User: The target is a regulatory LuxR family protein from Pantoea, possibly one domain of it.

Target sequence: MELKSTQGKKVYLTEQELSLSWLFMTGMTVNQIAYQMASPVHVIYYLKQKIMQKVGVRNNSEFILWLIHLRK

Starting antibody Fv, numbered sequentially along each chain: VH: EVQLVQSGAEVKKPGSSVKVSCKASGGSFSDAIFSWVRQAPGQGLEWMGVIMVMSGETDYAQKFQGRVTITADESTSTAYMELSSLRSEDTAVYYCARERFIIGSSTLAYWGQGTLVTVSS VL: NFMLTQPHSVSESPGKTVTISCTRSSGSIRRAYVQWYQQRPGSAPTTVIYRNSNRASGVPDRFSGSIDSSSNSASLTISGLKTEDEADYYCQSYDQNSSAYVFGGGTKLTVL

Predicted structure:
């Protein structure tokens, strides 16, 4: 899916990356997501950091704000 | 296609250290997750630890905590495993493996050829 | 903290079917996906099954994986056995409590 970073650059998130992003938006922790998805914690944490880097956010709060803006 | 080429066999004395390299080609190195797995002669596979290249973060098996250090060098696309305070029971083939994330799991999809480390006096 | 227990060896004739078990000692087998690796003598392991039941690329249809909650185990089933299937087979899973991958002890498959 083609989107815009916080700096206006084109970014592409896979369906997997989008689904994971929405789980973080619901307030789930990395550990909770890892448990729910039967995945290693380090893999979920890695994917979160990769998504945040792609979209240009520095912390969870900026990430959630970015996701809220996408829904508008 | 991802390929992993490891450094050559080594013979070490007890109490010393060994550093095994794993040069990666194909795919994005910065996106890589590498595990190190060893196999003593005639024995099974034993997971040692993992590195996420992008962040430099690692997790180690409790058995090796304090003796193992896993690192990555993006400029050379090479992962490293260093094991210190070597003992004769550390004699094994050491493998690097690159993970591939599949929704809900990760698999050790690509393996290096292995590096025999022999610890003898 | 759990162990994965496999039979040390299994054997069966060409053309027949063999099943290799992998039993988890504590916590549910469903808590983390199970992978299966094949290792031929002198070679690195290769993935045959990932995510309990998915075949890796290039793996023949005669290889299948499953899990069973009642016995708390995973199984690798190989039908139509061929002599080239003779290898060591390892199951692997993830322990969330220790943040570690766990391998089974391995099973030597002999095709007689």
């Amino acid at each position: 899916m083609e989107l815009k970073s916080t700096q206006g650059k084109k970014v592409y998130l896979t369906e997997q990356e989008l689904s994971l992003s929405w789980l973080f938006m619901t307030g789930m922790t990395v550990n909770q997501i890892a448990y729910q998805m039967a995945s290693p914690v380090h893999v979920i944490y890695y994917l979160k950091q990769k998504i945040m880097q792609k979209v240009g956010v520095r912390n969870n709060s900026e990430f959630i704000l970015w996701l809220i803006h996408l829904r508008k | 296609e991802v390929q992993l080429v490891q450094s050559g066999a080594e013979v070490k004395k007890p109490g010393s250290s060994v550093k095994v390299s794993c040069k990666a080609s194909g795919g994005s190195f910065s996106d890589a997750i590498f595990s190190w797995v060893r196999q003593a002669p005639g024995q099974g596979l034993e997971w040692m630890g993992v590195i996420m290249v992008m962040s430099g973060e690692t997790d180690y098996a409790q058995k090796f905590q304090g003796r193992v250090t896993i690192t990555a060098d993006e400029s050379t696309s090479t992962a490293y495993m260093e094991l210190s305070s070597l003992r004769s029971e550390d004699t094994a083939v050491y493998y690097c493996a690159r993970e591939r994330f599949i929704i809900g799991s990760s698999t050790l999809a690509y393996w290096g050829q292995g590096t025999l480390v022999t610890v003898s006096s | 903290n759990f162990m994965l227990t496999q039979p040390h060896s299994v054997s069966e004739s060409p053309g027949k079917t063999v099943t290799i078990s992998c039993t988890r000692s504590s916590g549910s087998i469903r808590r983390a996906y199970v992978q299966w690796y094949q290792q031929r003598p002198g070679s690195a392991p290769t993935t045959v099954i990932y995510r309990n039941s998915n075949r890796a690329s290039g793996v023949p249809d005669r290889f299948s994986g499953s899990i069973d909650s009642s016995s708390n185990s995973a199984s690798l089933t190989i039908s139509g056995l061929k002599t080239e299937d003779e290898a060591d087979y390892y199951c692997q899973s993830y322990d969330q409590n220790s943040s570690a991958y766990v391998f089974g002890g391995g099973t030597k498959l002999t095709v007689l």

All structures and binding effects here are computed, not measured.

The first candidate changes VH Glu99 to Asp and VL Tyr94 to Trp. Glu99 hydrogen-bonds to target His42, and Tyr94 rests on target Pro40. Does the pair compromise recognition?

Reply: Yes, predicted recognition is compromised, so the starting design remains the template. No reliable pose emerges, and either the shorter acid or the larger ring could be responsible.

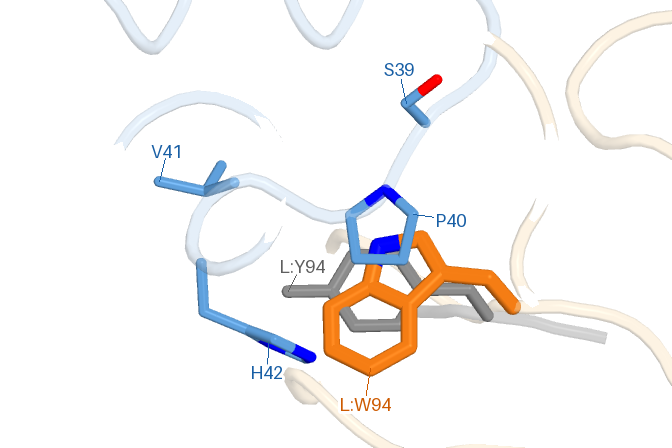
VL Tyr94 to Trp near target Pro40, with the old side chain gray, the new one orange and target residues blue. Throughout, dashed lines are the polar contacts of just the one model drawn; a bond that most other predictions lack is treated as absent in the text.

User: VH Ala32 has no stable contact, while VH Met52 touches target His42. Is the binder improved by Ala32 to Glu with Met52 to Val?

Reply: It appears not; predicted binding hardly changes, and the template stays. Glu32 finds no steady partner, Val52 touches target His42 and Tyr46, and VL Tyr94 gains target Ser39. A smaller hydrophobe seems adequate at VH 52.

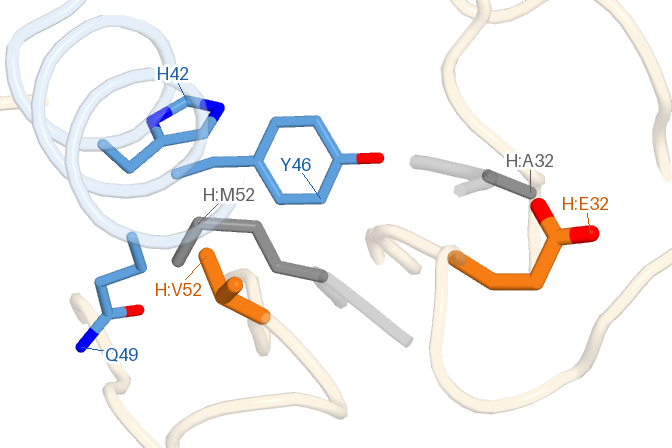
VH Met52 to Val and Ala32 to Glu, with target His42 and Tyr46.

User: VL Arg31 lies against target Tyr35, and VL Tyr94 against target Pro40. After Arg31 to Met and Tyr94 to Thr, does binding go down?

Reply: Yes, predicted binding goes down, and both are dropped. Threonine may cover the proline less well than a ring, but the pose is uncertain and neither substitution is isolated.

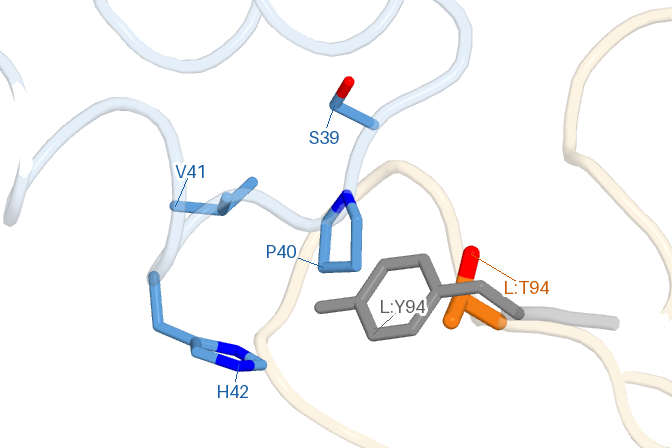
VL Tyr94 to Thr beside target Pro40 and Val41.

User: VL Gln96 hydrogen-bonds to the backbone of target Ser39, and VL Tyr101 covers target Pro40 and His42. Do Gln96 to Phe and Tyr101 to Asn compromise recognition?

Reply: Yes, modelled recognition suffers, so the template stands. Losing the hydrogen bond or the aromatic cover could explain it, though there is no dependable pose to check.

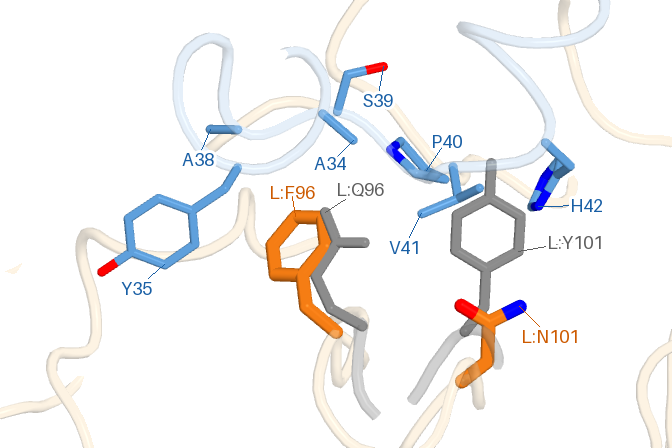
VL Gln96 to Phe and Tyr101 to Asn, with target Ser39, Pro40 and His42.

User: VH Ile33 touches target His42 and Tyr46, and VL Arg31 touches target Tyr35. Is the binder improved by Ile33 to Val with Arg31 to Met?

Reply: It appears not; the prediction is about level, and neither is kept. Val33 retains only target Tyr46, and Met31 grazes target Tyr35 and Ala38. VH Glu99 now leans on target His42, perhaps compensating.

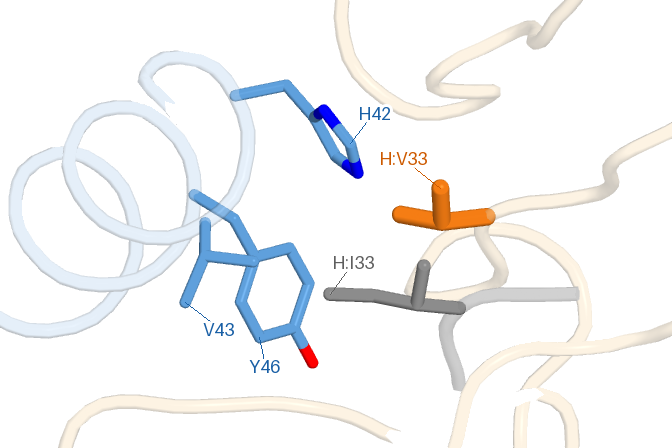
VH Ile33 to Val near target His42, Val43 and Tyr46.

User: Next is VL Gln96 to Tyr alone, replacing the residue bonded to the target's Ser39 backbone. Does binding go down?

Reply: No, predicted binding rises sharply, and this becomes the template. Tyr96, in CDR-L3, hydrogen-bonds to the backbones of target Ala34 and Ser39 and nestles against both, plus target Tyr35, Ala38 and Val41. Its ring probably covers a largely nonpolar patch that glutamine leaves open.

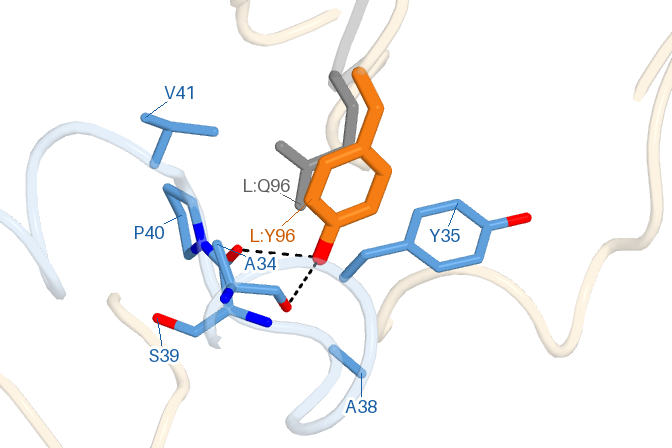
VL Gln96 to Tyr among target Ala34, Tyr35, Ala38, Ser39 and Val41.

User: On this template, does VH Ile33 to Val, at the contact with target His42 and Tyr46, compromise recognition?

Reply: No, predicted recognition is essentially unaffected, and Ile33 stays. Valine holds target Tyr46 but loses His42, while VL Tyr96 loses target Val41, suggesting that those lost contacts contribute little.

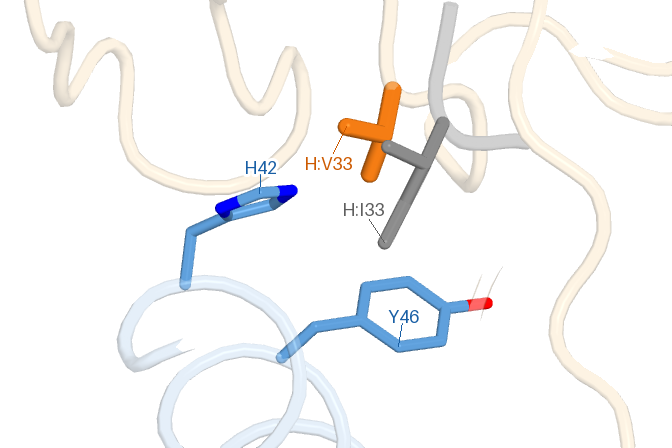
VH Ile33 to Val beside target His42 and Tyr46.

User: VH Glu99, in CDR-H3, hydrogen-bonds to target His42 and lies against it. Is the binder improved by Glu99 to Tyr?

Reply: It appears not; predicted binding worsens greatly, so Glu99 stays. The pose shifts, and Tyr99 only brushes target Pro40. VH Asp31 and Met54 lose their contacts with target Tyr46, as does VH Val50 with target His42. The ring likely cannot fit where glutamate meets the histidine.

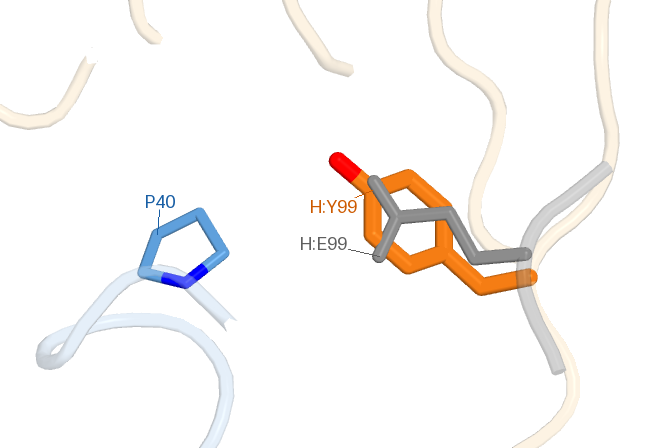
VH Glu99 to Tyr near target Pro40, with the old binder overlaid on the new pose.

User: VH Phe101 contacts target Val43 and Tyr46, and VH Ser106 contacts target Pro40. After Phe101 to Trp and Ser106 to Arg, does binding fall?

Reply: Yes, computed binding falls steeply, and both are discarded. No trustworthy pose results. Either larger side chain might crowd CDR-H3 against the target.

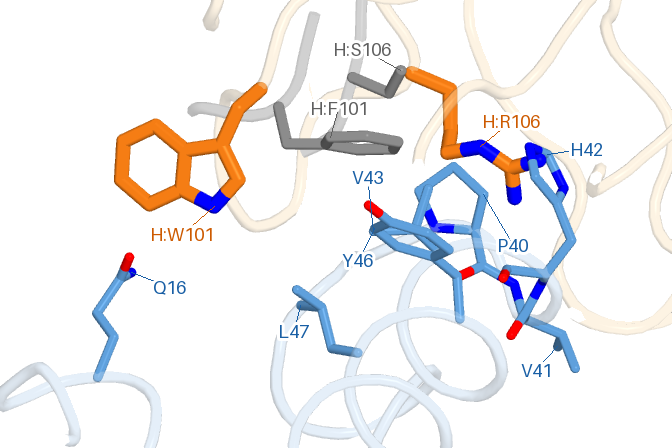
VH Phe101 to Trp and Ser106 to Arg, overlaid on the earlier pose, with target Pro40, Val43 and Tyr46.

User: VH Met52 now touches target His42 and Tyr46, while VH Ile103 grazes target Gln16. Do Met52 to Ile and Ile103 to Leu compromise recognition?

Reply: No, predicted recognition improves, and both enter the template. Ile52 adds target Tyr45, Leu103 still skims target Gln16, and VH Ser55 gains a hydrogen bond to target Gln49. The stiffer, branched isoleucine may seat CDR-H2 better, but the gain belongs to the pair.

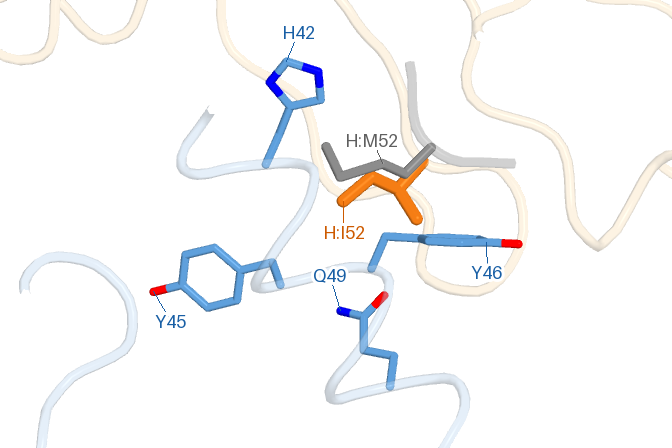
VH Met52 to Ile with target His42, Tyr45 and Tyr46.

User: VH Ser55 bonds to target Gln49, and VL Tyr96 covers its patch while bonding to target Ala34 and Ser39. Is the binder improved by Ser55 to Val with Tyr96 to Ile?

Reply: It appears not; expected binding is similar, and the template holds. Those hydrogen bonds vanish, but Val55 rests on target Gln49, and Ile96 on target Ala34, Tyr35 and Val41. Nonpolar contact may therefore supply much of what VL 96 offers.

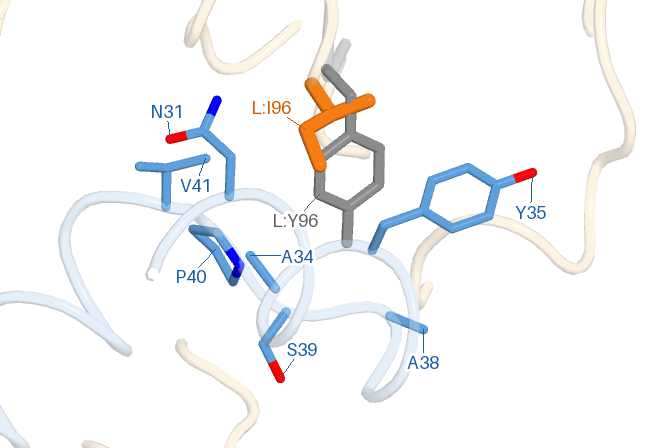
VL Tyr96 to Ile facing target Ala34, Tyr35 and Val41.

User: VH Gly104 bonds through its backbone to target Ser39, part of the patch under VL Tyr96. After Gly104 to Leu and Tyr96 to Trp, does binding go down?

Reply: Yes, it goes down in the prediction, and neither is kept. Leu104 retains the bond and adds target Gln16, Met37 and Ile44. Trp96 touches target Ala34, Tyr35 and Val41 without tyrosine's hydrogen bonds, and VH Ser55, VH Glu99 and VL Tyr94 lose contacts. The added bulk may unsettle the wider fit.

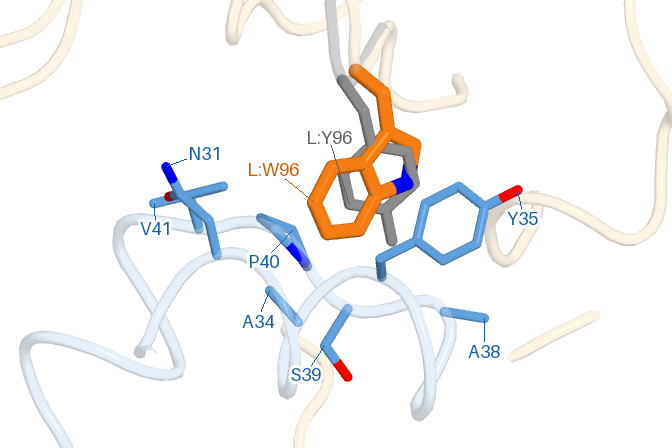
VL Tyr96 to Trp near target Ala34, Tyr35 and Ser39.

User: VH Glu57 now only brushes target Gln49. Does Glu57 to Arg compromise recognition?

Reply: No, modelled recognition is about the same, and the template is unchanged. Arg57 lies along target Tyr45. Tolerance of the reversal suggests that charge matters little here.

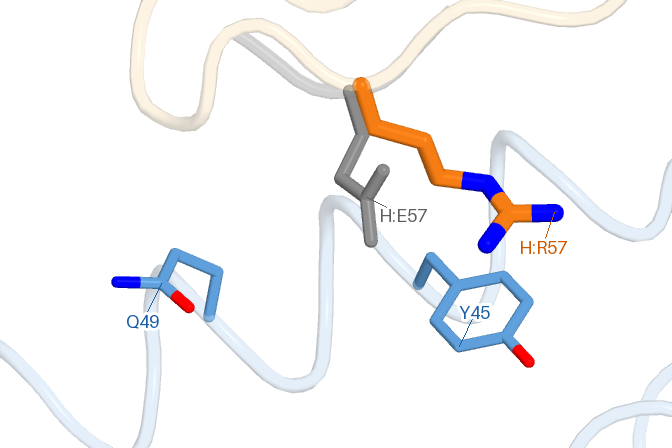
VH Glu57 to Arg with target Tyr45 and Gln49.

User: With VH Glu57 grazing target Gln49 and VH Phe101 touching target Val43, is the binder improved by Glu57 to Asp and Phe101 to Val?

Reply: It appears so; predicted binding strengthens, and this is the new template. Asp57 contacts and hydrogen-bonds to target Tyr45, while Val101 meets target Val43, Tyr46 and Leu47. Shorter side chains may fit this helix more closely, though their contributions cannot be separated.

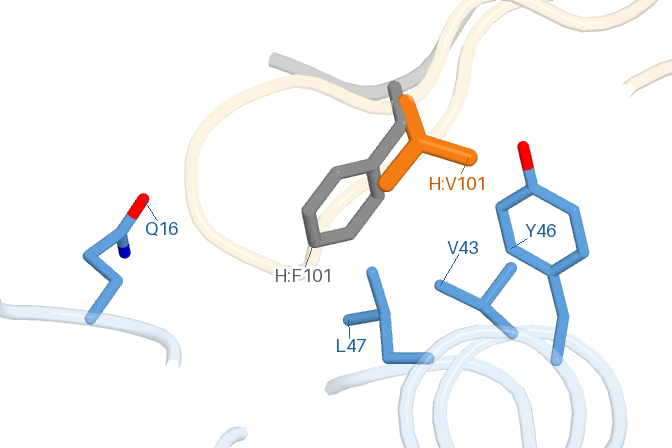
VH Phe101 to Val among target Val43, Tyr46 and Leu47.

User: VH Asp59 scarcely reaches target His42. After Asp59 to Tyr, does binding drop?

Reply: No, predicted binding stays level, and Asp59 remains. Tyr59 covers target Val41 and His42, and VH Ile52 regains target Tyr45. The contacts do not explain why no benefit follows.

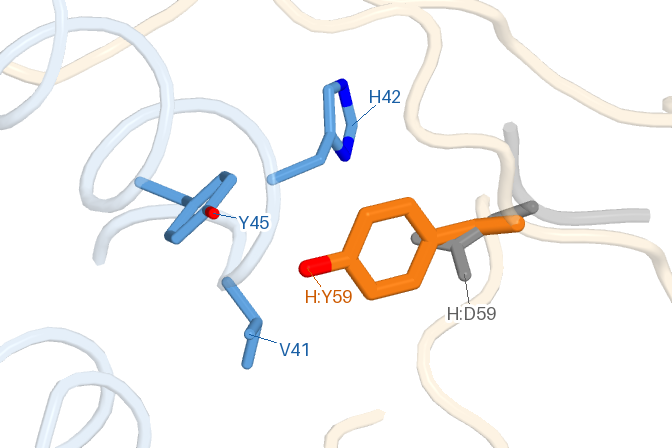
VH Asp59 to Tyr beside target Val41 and His42.

User: VH Leu103 rests on target Gln16, and VL Arg31 lies on target Tyr35, bonding to its backbone. Do Leu103 to Asn and Arg31 to Met compromise recognition?

Reply: No, computed recognition barely moves, and the template stays. Asn103 only skims target Gln16, as Met31 does target Tyr35 and Ala38, so these contacts seem secondary.

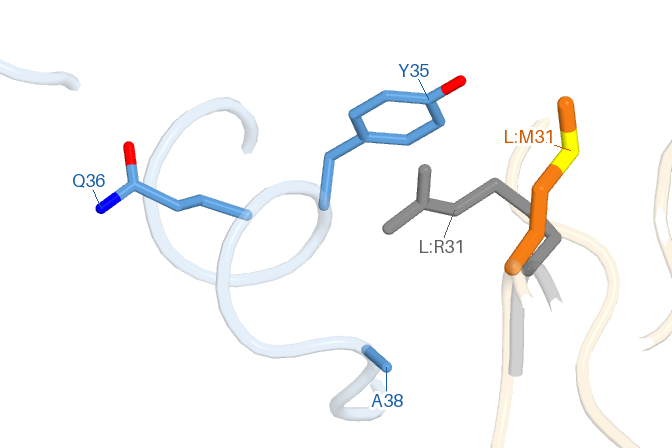
VL Arg31 to Met near target Tyr35 and Ala38.

User: VH Ile52 contacts target His42 and Tyr46, and VH Met54 spans target Tyr46, Gln49 and Lys50. Is the binder improved by Ile52 to Trp with Met54 to His?

Reply: It appears not; predicted binding is far weaker, and both are rejected. Trp52 meets target Tyr45, Tyr46 and Gln49, while His54 merely grazes target Gln49 and Gln53. VH Asp57 loses target Tyr45, and VH Asp31 trades its bond to target Tyr46 for a salt bridge with target Lys50. Extra bulk and the loss of methionine's flexible packing probably spoil the fit.

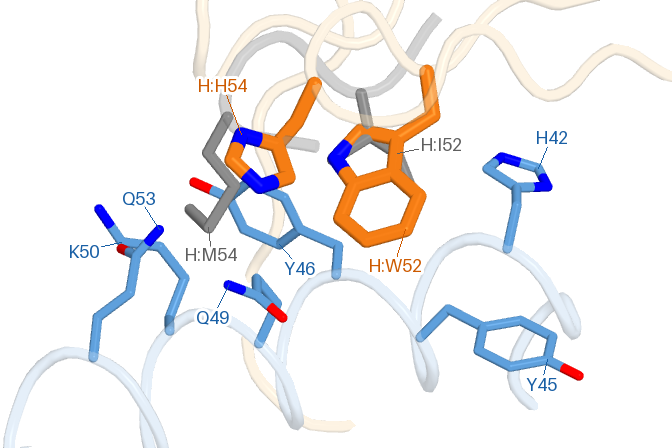
VH Ile52 to Trp and Met54 to His, with target Tyr45, Tyr46, Gln49 and Lys50.

User: Which candidate ranks highest, and what does this target want?

Reply: The best carries VL Gln96 to Tyr, plus VH Met52 to Ile, Glu57 to Asp, Phe101 to Val and Ile103 to Leu. It is predicted to bind far better than the start.

Its sequence: VH: EVQLVQSGAEVKKPGSSVKVSCKASGGSFSDAIFSWVRQAPGQGLEWMGVIIVMSGDTDYAQKFQGRVTITADESTSTAYMELSSLRSEDTAVYYCARERVILGSSTLAYWGQGTLVTVSS VL: NFMLTQPHSVSESPGKTVTISCTRSSGSIRRAYVQWYQQRPGSAPTTVIYRNSNRASGVPDRFSGSIDSSSNSASLTISGLKTEDEADYYCQSYDYNSSAYVFGGGTKLTVL

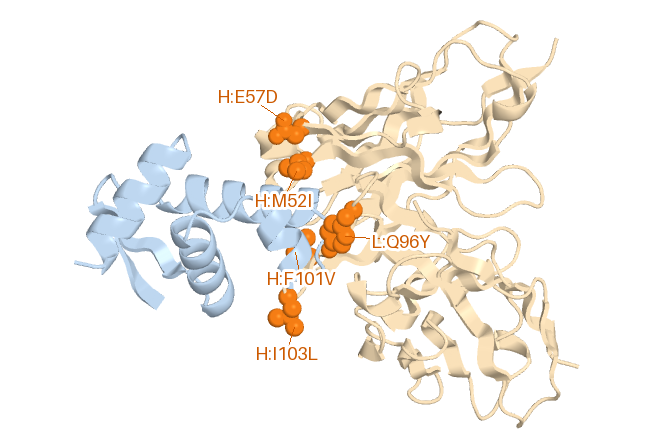
The final complex, with the target pale blue, the binder pale orange and side chains that differ from the start as orange spheres.

The predictions most clearly favor tyrosine at VL 96, covering the target patch from Ala34 to Val41 and bonding to its backbone, although isoleucine is tolerated in one pairing. They also favor glutamate at VH 99 against target His42 and, on evidence from paired substitutions, tyrosines at VL 94 and 101 around target Pro40.

Along the target helix bearing Tyr46, they prefer compact, branched hydrophobes at VH 52 and 101, methionine at VH 54, and aspartate at VH 57 reaching target Tyr45. VH 33, 55, 59 and 103 and VL 31 appear more permissive.

They disfavor tyrosine at VH 99 and the combinations placing tryptophan at VH 52, VH 101, VL 94 or VL 96. Avoid bulk that gains new contacts at the expense of established ones.